Substitutions in a nanobody modelled against ribosomal protein bS6

The target was small ribosomal subunit protein bS6 from Actinomycetota: MMIGYEILLMLDPELPDDRQEEIVARVREGIEGSGGSWGAHDVWGRRRLAYEIDHKAEGVYHLLTFDAEPEALAEVSRVLKITDGVMRHLAVKRTEATGPARPLETRVEHRQDSEDQATPVG

The starting binder was a nanobody (VHH): QVQLQESGGGLVQAGGSLRLSCAASGSITSNNVAGWYRQAPGKQREFVAISYRGGTDDAGSVKGRFTISRDNAKNTVYLQMNSLEPEDTAVYYCNVFNRLDDYWGQGTQVTVSA

Folding the sequences together gives this model.
Amino acid sequence: MMIGYEILLMLDPELPDDRQEEIVARVREGIEGSGGSWGAHDVWGRRRLAYEIDHKAEGVYHLLTFDAEPEALAEVSRVLKITDGVMRHLAVKRTEATGPARPLETRVEHRQDSEDQATPVG
Amino acid sequence: QVQLQESGGGLVQAGGSLRLSCAASGSITSNNVAGWYRQAPGKQREFVAISYRGGTDDAGSVKGRFTISRDNAKNTVYLQMNSLEPEDTAVYYCNVFNRLDDYWGQGTQVTVSA
């Protein structure tokens, strides 16, 4: 059974861009190789302090969206936990509509009022 | 533009508890990431806890002692701090962000005496 998931992935801000893309690509390959369906990869970028006193960032955030069986999510989560440069990740179920009705480009400006039904995994 | 206001800090003896609140002036939805960070004197700001769509994670140094929660209907984020230690003394900051926006509170002082 395919379930809509999101992973909020926090990567070491010192990782080169190509390493960051490699980590995300490995997740995608794991999802698609297990018969899942890749949805989206949104780079939210590094989280900046409200003041840039010393230019430090806590991490670089990526939002990964996909449909997969629970077992595929569990395996991806396991790999992320042991991947160098992955500071943390949160895997959750999507709470509402999945699929193409919400273009990624407008997602940030399109608020959802759905109840928080996400289930933590990991 | 969302403003965040922390409250609930103060002086507490070791072993005690505090509950921090972070009230937002605008809507917080499940699409926002909420978090708590802290900065002790002379140290870098460090991660404490994060919440996104019902999932949570916390720093190893506070694992099992601190719990982040949120009430989106009240636009409020909480940090329940139990079994406080002097090493938890810091200014605690609330953070709410999404892809485009990144909001920080002004911080609330927590002081844990031996």

The site lay mostly on the target's strands. In the starting model, nanobody V33 in CDR1 and Y52 and R53 in CDR2 covered a patch formed by target E6, L8, W44, L63 and V92, while CDR2 D57 and framework F47 met target R88. CDR3 lay against target W44, R47 and Y61, and further framework residues reached target L49, A50 and E58. Residues were numbered sequentially along each chain, not by an antibody scheme.

All structures and outcomes here were computed predictions, and none came from an assay. Each round made a substitution in the incumbent, the best nanobody so far, and compared the variant with it.

Round 1 tried N98Y in CDR3, which was strongly disfavored by the calculation. The asparagine had only grazed target W44, and the variant could not be placed on the target with confidence. A large ring may have been hard to accommodate in this part of the loop, but so faint an original contact did not explain the loss.

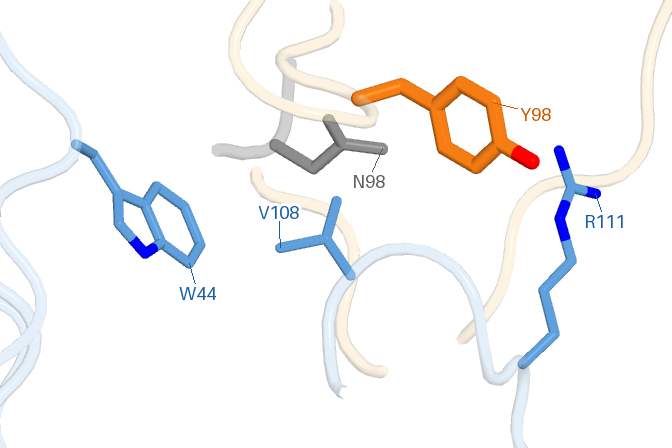
N98Y laid onto the earlier pose, with the old side chain in gray, the new one in orange and target W44, V108 and R111 in blue. Dashes in these pictures mark polar contacts in a single prediction; the text follows the consensus of the predictions, so the two can differ.

In round 2, Y52V in CDR2 was inferior by the score. The tyrosine had hydrogen-bonded to target E6 while resting against L8, L63 and V92, a natural job for an aromatic ring with a polar tip. The variant had no reliable pose. Valine, short and without a hydroxyl, probably could do neither part of that job.

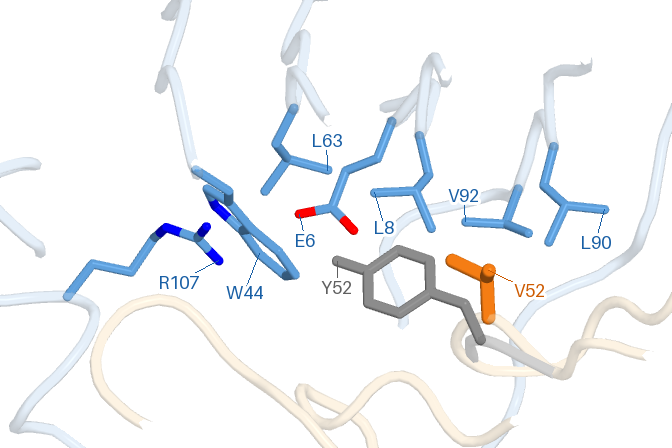
Y52V laid onto the earlier pose, with target E6, L8, L63, L90 and V92.

Round 3 made R53E, also in CDR2, and the result was far inferior by the score. The arginine had formed a salt bridge with target E6 and lain against V92. No dependable pose emerged with glutamate, which presumably both forfeited that pairing and brought a negative charge near the acidic E6.

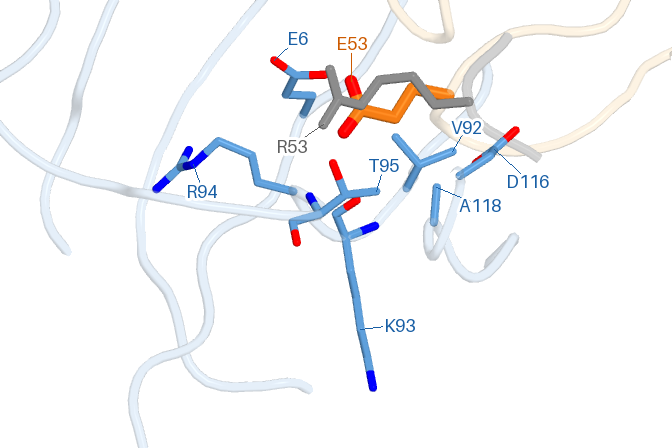
R53E laid onto the earlier pose, with target E6, V92, K93 and R94.

R99Y, in CDR3, followed in round 4 and was heavily disfavored by the calculation. The arginine had rested on target W44, and the tyrosine variant's placement was uncertain. Arginine can lay its flexible chain and charged end across a tryptophan ring, and a stiffer, neutral side chain may have been a poor replacement.

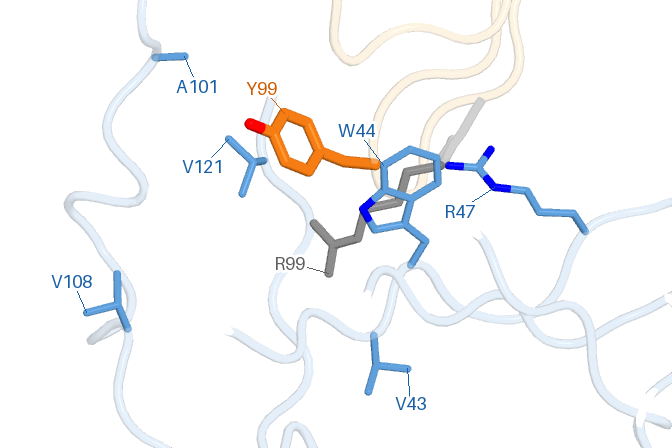
R99Y, with target V43, W44 and R47.

Round 5 tested N95I at the base of CDR3 and came out about level by the score. The asparagine had no consistent contact with the target, and isoleucine merely brushed target E58. In a shifted pose, nanobody R45 gained a hydrogen bond to the backbone of target K56 and contact with E58. These additions brought no clear advantage, and the starting design remained the incumbent.

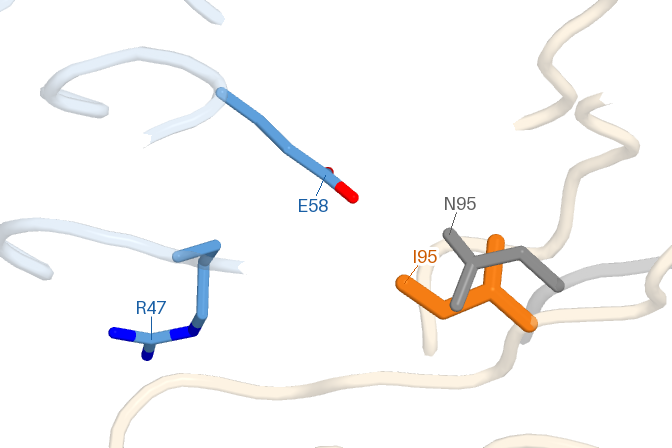
N95I, with target R47 and E58.

In round 6 the calculation strongly disfavored V33P in CDR1. Valine had sat against the hydrophobic target residues L8 and W44, whereas the proline variant had no trustworthy pose. Proline is also nonpolar, but it differs in shape and restricts the backbone, so the position may have required a particular fit.

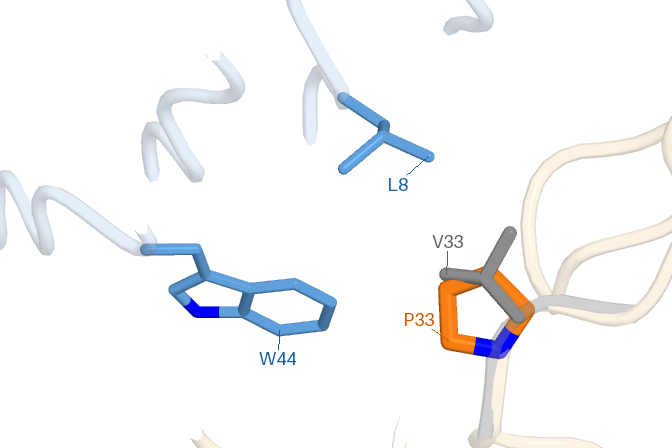
V33P laid onto the earlier pose, with target L8 and W44.

Round 7 returned to CDR2 with R53S, which was far inferior by the score. Serine was too short and uncharged to reproduce the arginine's salt bridge to target E6 or its packing on V92, and the pose was again unresolved. Since a neutral replacement also fared badly, charge repulsion was not needed to explain round 3. The arginine itself appeared to matter.

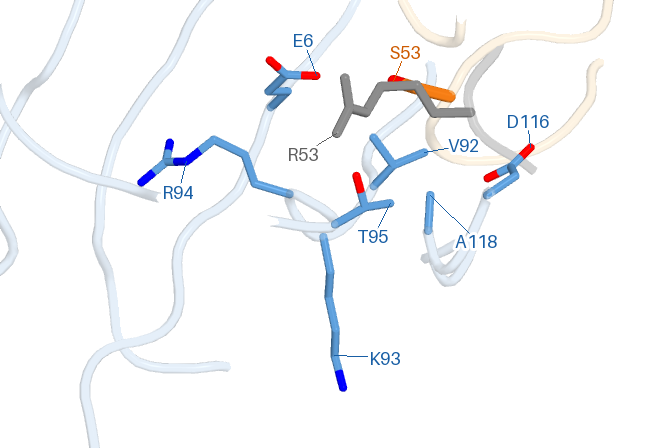
R53S laid onto the earlier pose, with target E6, V92, K93 and R94.

Round 8 introduced L100Y in CDR3, and the variant was superior by the score. Leucine had made no lasting contact with the target, while tyrosine lightly touched target R47 in a shifted pose. So marginal a contact did not account for the gain, which may have come from how the loop sat. L100Y became the incumbent.

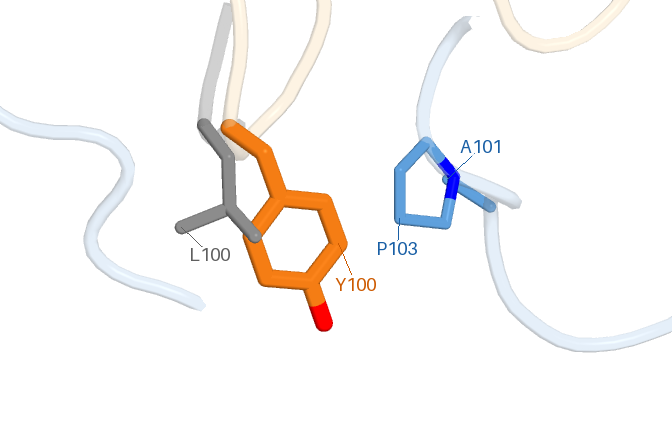
L100Y, with the old binder laid onto the new pose and target A101 and P103 drawn.

In round 9, G55V in CDR2 was favored by the calculation. Glycine had scarcely reached target L90 and V92, and valine packed against both, plausibly filling space over a hydrophobic stretch of strand. The pose also moved, bringing nanobody I50 onto target L90 and nanobody R99 against target D42. The incumbent was now G55V/L100Y.

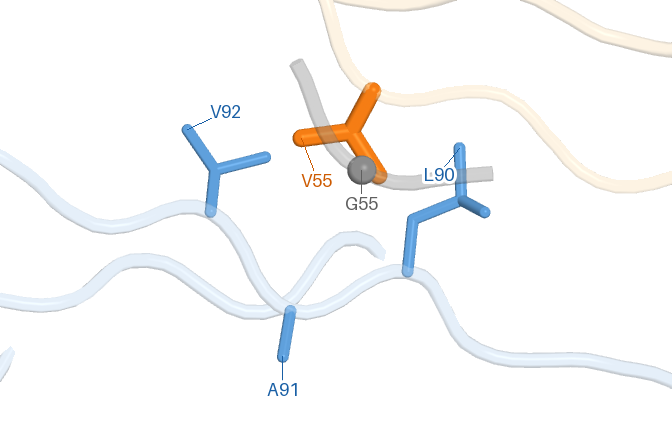
G55V, with target L90, A91 and V92.

F97L, the CDR3 substitution of round 10, left the score essentially unchanged. Phenylalanine had contacted target W44, R47 and Y61, and leucine kept only Y61. As the pose adjusted, nanobody W104 picked up contact with target E58. A smaller hydrophobic residue therefore seemed tolerable here, but the incumbent kept F97.

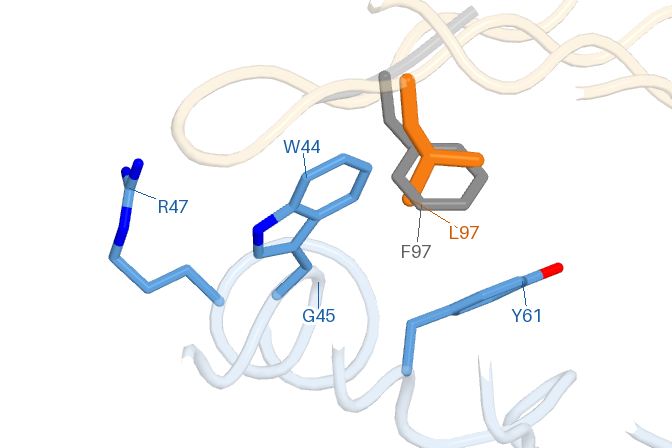
F97L, with target W44, R47 and Y61.

Round 11 placed D57W in CDR2 and was far inferior by the score. In this incumbent the aspartate only skimmed target R88 and L90. Tryptophan packed against R88, H89 and L90, and in the altered pose nanobody R53 gained packing on target E6. The added contacts did not explain the outcome. Possibly the ring was too bulky, or an acid was better suited to the neighborhood of R88, with which D57 had formed a salt bridge at the start.

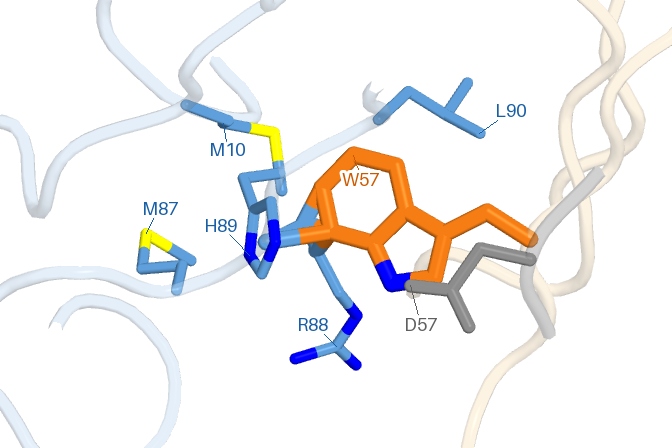
D57W, with the old binder laid onto the new pose and target R88, H89 and L90 drawn.

In round 12 the calculation favored D102Q in CDR3. Aspartate had lain against target R47 but close to the like charge of target E58. Glutamine kept the R47 contact, removed that charge and hydrogen-bonded to the backbone of target R48, any of which could have helped.

The pose shifted as well. Nanobody W104 also bonded to the R48 backbone, Y37 settled on target L49, and R45 exchanged its packing on L49 for a hydrogen bond to that residue's backbone. G55V/L100Y/D102Q became the incumbent.

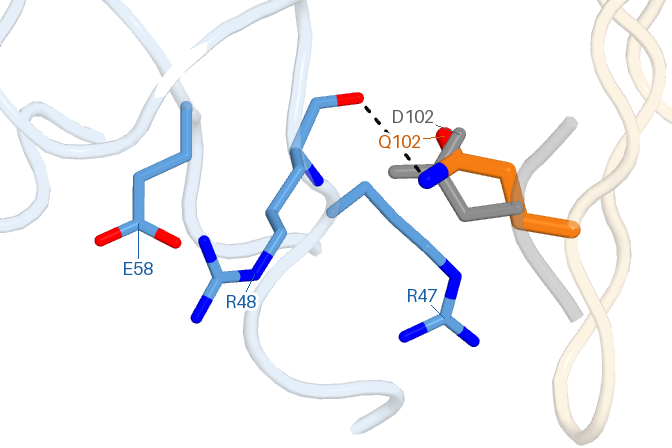
D102Q, with target R47, R48 and E58.

Round 13 tried F97Y in CDR3, which was strongly disfavored by the calculation. Of phenylalanine's contacts with target W44, R47 and Y61, tyrosine retained only Y61. Nanobody Y37 and R45 lost their hold on target L49, and N98 lost a backbone hydrogen bond to target R47. The shifted pose offered a salt bridge from nanobody R45 to target E58, with W104 also on E58 and D57 on target L90, but these did not compensate.

Leucine had shed the same direct contacts harmlessly, though in an earlier incumbent. The likelier difficulty was therefore the added hydroxyl and the rearrangement that accompanied it.

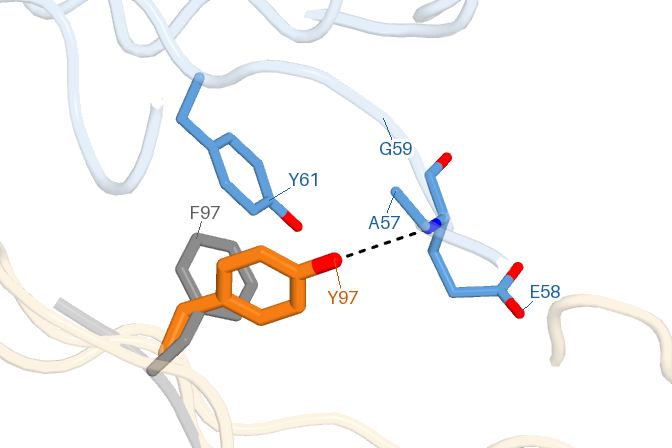
F97Y, with the old binder laid onto the new pose and target A57, E58, G59 and Y61 drawn.

R99P in CDR3 was inferior by the score in round 14. By this stage the arginine formed a salt bridge with target D42, rested on W44 and made a hydrogen bond to R47 through its own backbone. Proline preserved the W44 contact and the backbone bond in a shifted pose, leaving the missing salt bridge as a plausible cost.

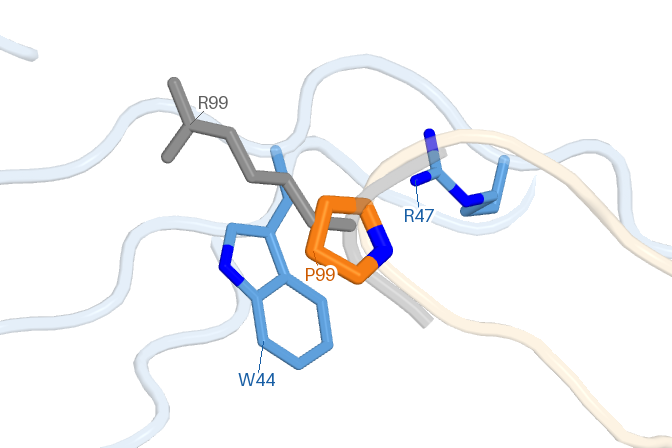
R99P, with the old binder laid onto the new pose and target W44 and R47 drawn.

Round 15 made V55G in CDR2, and the calculation disfavored it. Close packing on target L90 and V92 dwindled to a light touch, the pose moved, and nanobody R45 lost its hydrogen bond to the backbone of target L49. This reversal of round 9 supported the value of the valine even with Q102 present.

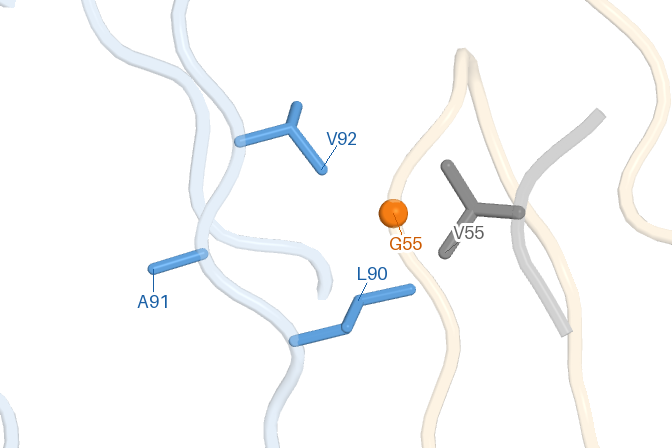
V55G, with target L90, A91 and V92.

In round 16, V33I in CDR1 proved far inferior by the score. Isoleucine touched target L8 and W44 just as valine had, but the pose changed. Nanobody Y37 and R45 came away from target L49, with R45 moving onto target Y51. Taken with V33P, this suggested a closely fitted position where even one extra carbon could unsettle distant parts of the interface.

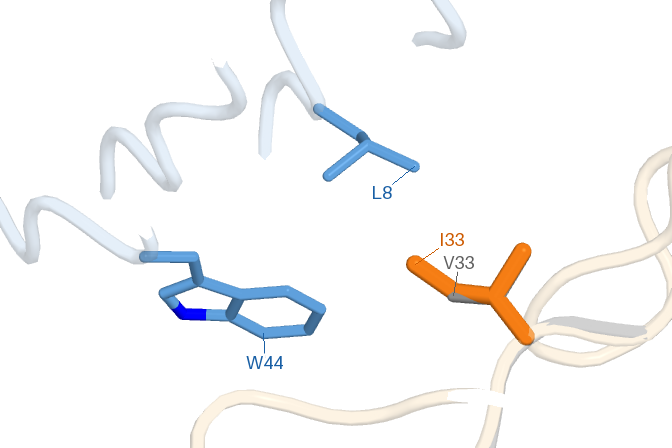
V33I, with the old binder laid onto the new pose and target L8 and W44 drawn.

Round 17 examined R99L in CDR3, and it was heavily disfavored by the calculation. Leucine stayed on target W44 but lost both the salt bridge to D42 and the backbone bond to R47. In the new pose, nanobody F97 left target R47, and Y37 and R45 left target L49, although Y37 gained a hydrogen bond to target Y61.

Tyrosine, proline and leucine had all lacked the arginine's charge. Because tyrosine lost out before the D42 bridge appeared, the arginine's reach and its fit on W44 probably counted too.

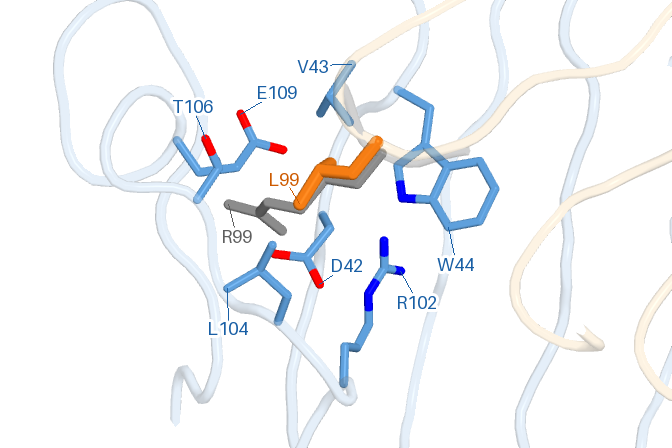
R99L, with the old binder laid onto the new pose and target D42, V43 and W44 drawn.

In round 18, Q102Y in CDR3 was far inferior by the score. Glutamine's packing on target R47 and hydrogen bond to the R48 backbone gave way to glancing contacts with target E58 and Y61. The pose shifted, and nanobody D57 gained target L90, but F97 lost target R47 and both Y37 and R45 lost target L49. Removing the original negative charge was evidently not sufficient, and the position seemed to need a slender side chain able to bond to the target backbone.

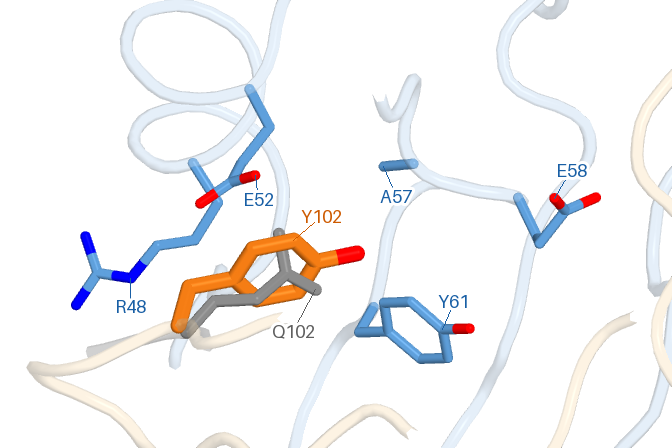
Q102Y, with the old binder laid onto the new pose and target R48, E58 and Y61 drawn.

The best design overall was G55V/L100Y/D102Q, far superior to the start by the score, with a predicted interface of moderate confidence: QVQLQESGGGLVQAGGSLRLSCAASGSITSNNVAGWYRQAPGKQREFVAISYRGVTDDAGSVKGRFTISRDNAKNTVYLQMNSLEPEDTAVYYCNVFNRYDQYWGQGTQVTVSA

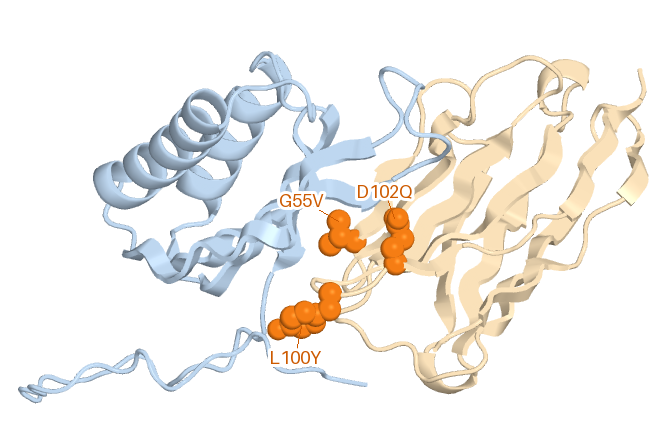
The whole final complex, with the target in pale blue, the binder in pale orange and the G55V/L100Y/D102Q side chains as orange spheres.

On the target's hydrophobic strands, the predictions favored closely fitted side chains: nanobody V33 on target L8 and W44, V55 on target L90 and V92, and Y52 spanning target L8, L63 and V92 with a hydrogen bond to E6. They favored arginines at nanobody positions 53 and 99, facing target E6 and D42, and aspartate over tryptophan at 57, where the final model again showed a salt bridge to target R88. Position 97 suited a nonpolar residue against target Y61, and 102 suited a neutral amide reaching the R48 backbone. Tyrosine was preferred to leucine at 100 for reasons the contacts left unclear. Framework Y37, R45 and W104 completed the interface around target R48 and L49, an arrangement partly lost in several disfavored variants.

The predictions argued against replacing either arginine, shrinking position 52 or 55, altering V33, leaving an acid at 102 near target E58, adding a hydroxyl at 97, or putting large rings at 57, 98 and 102.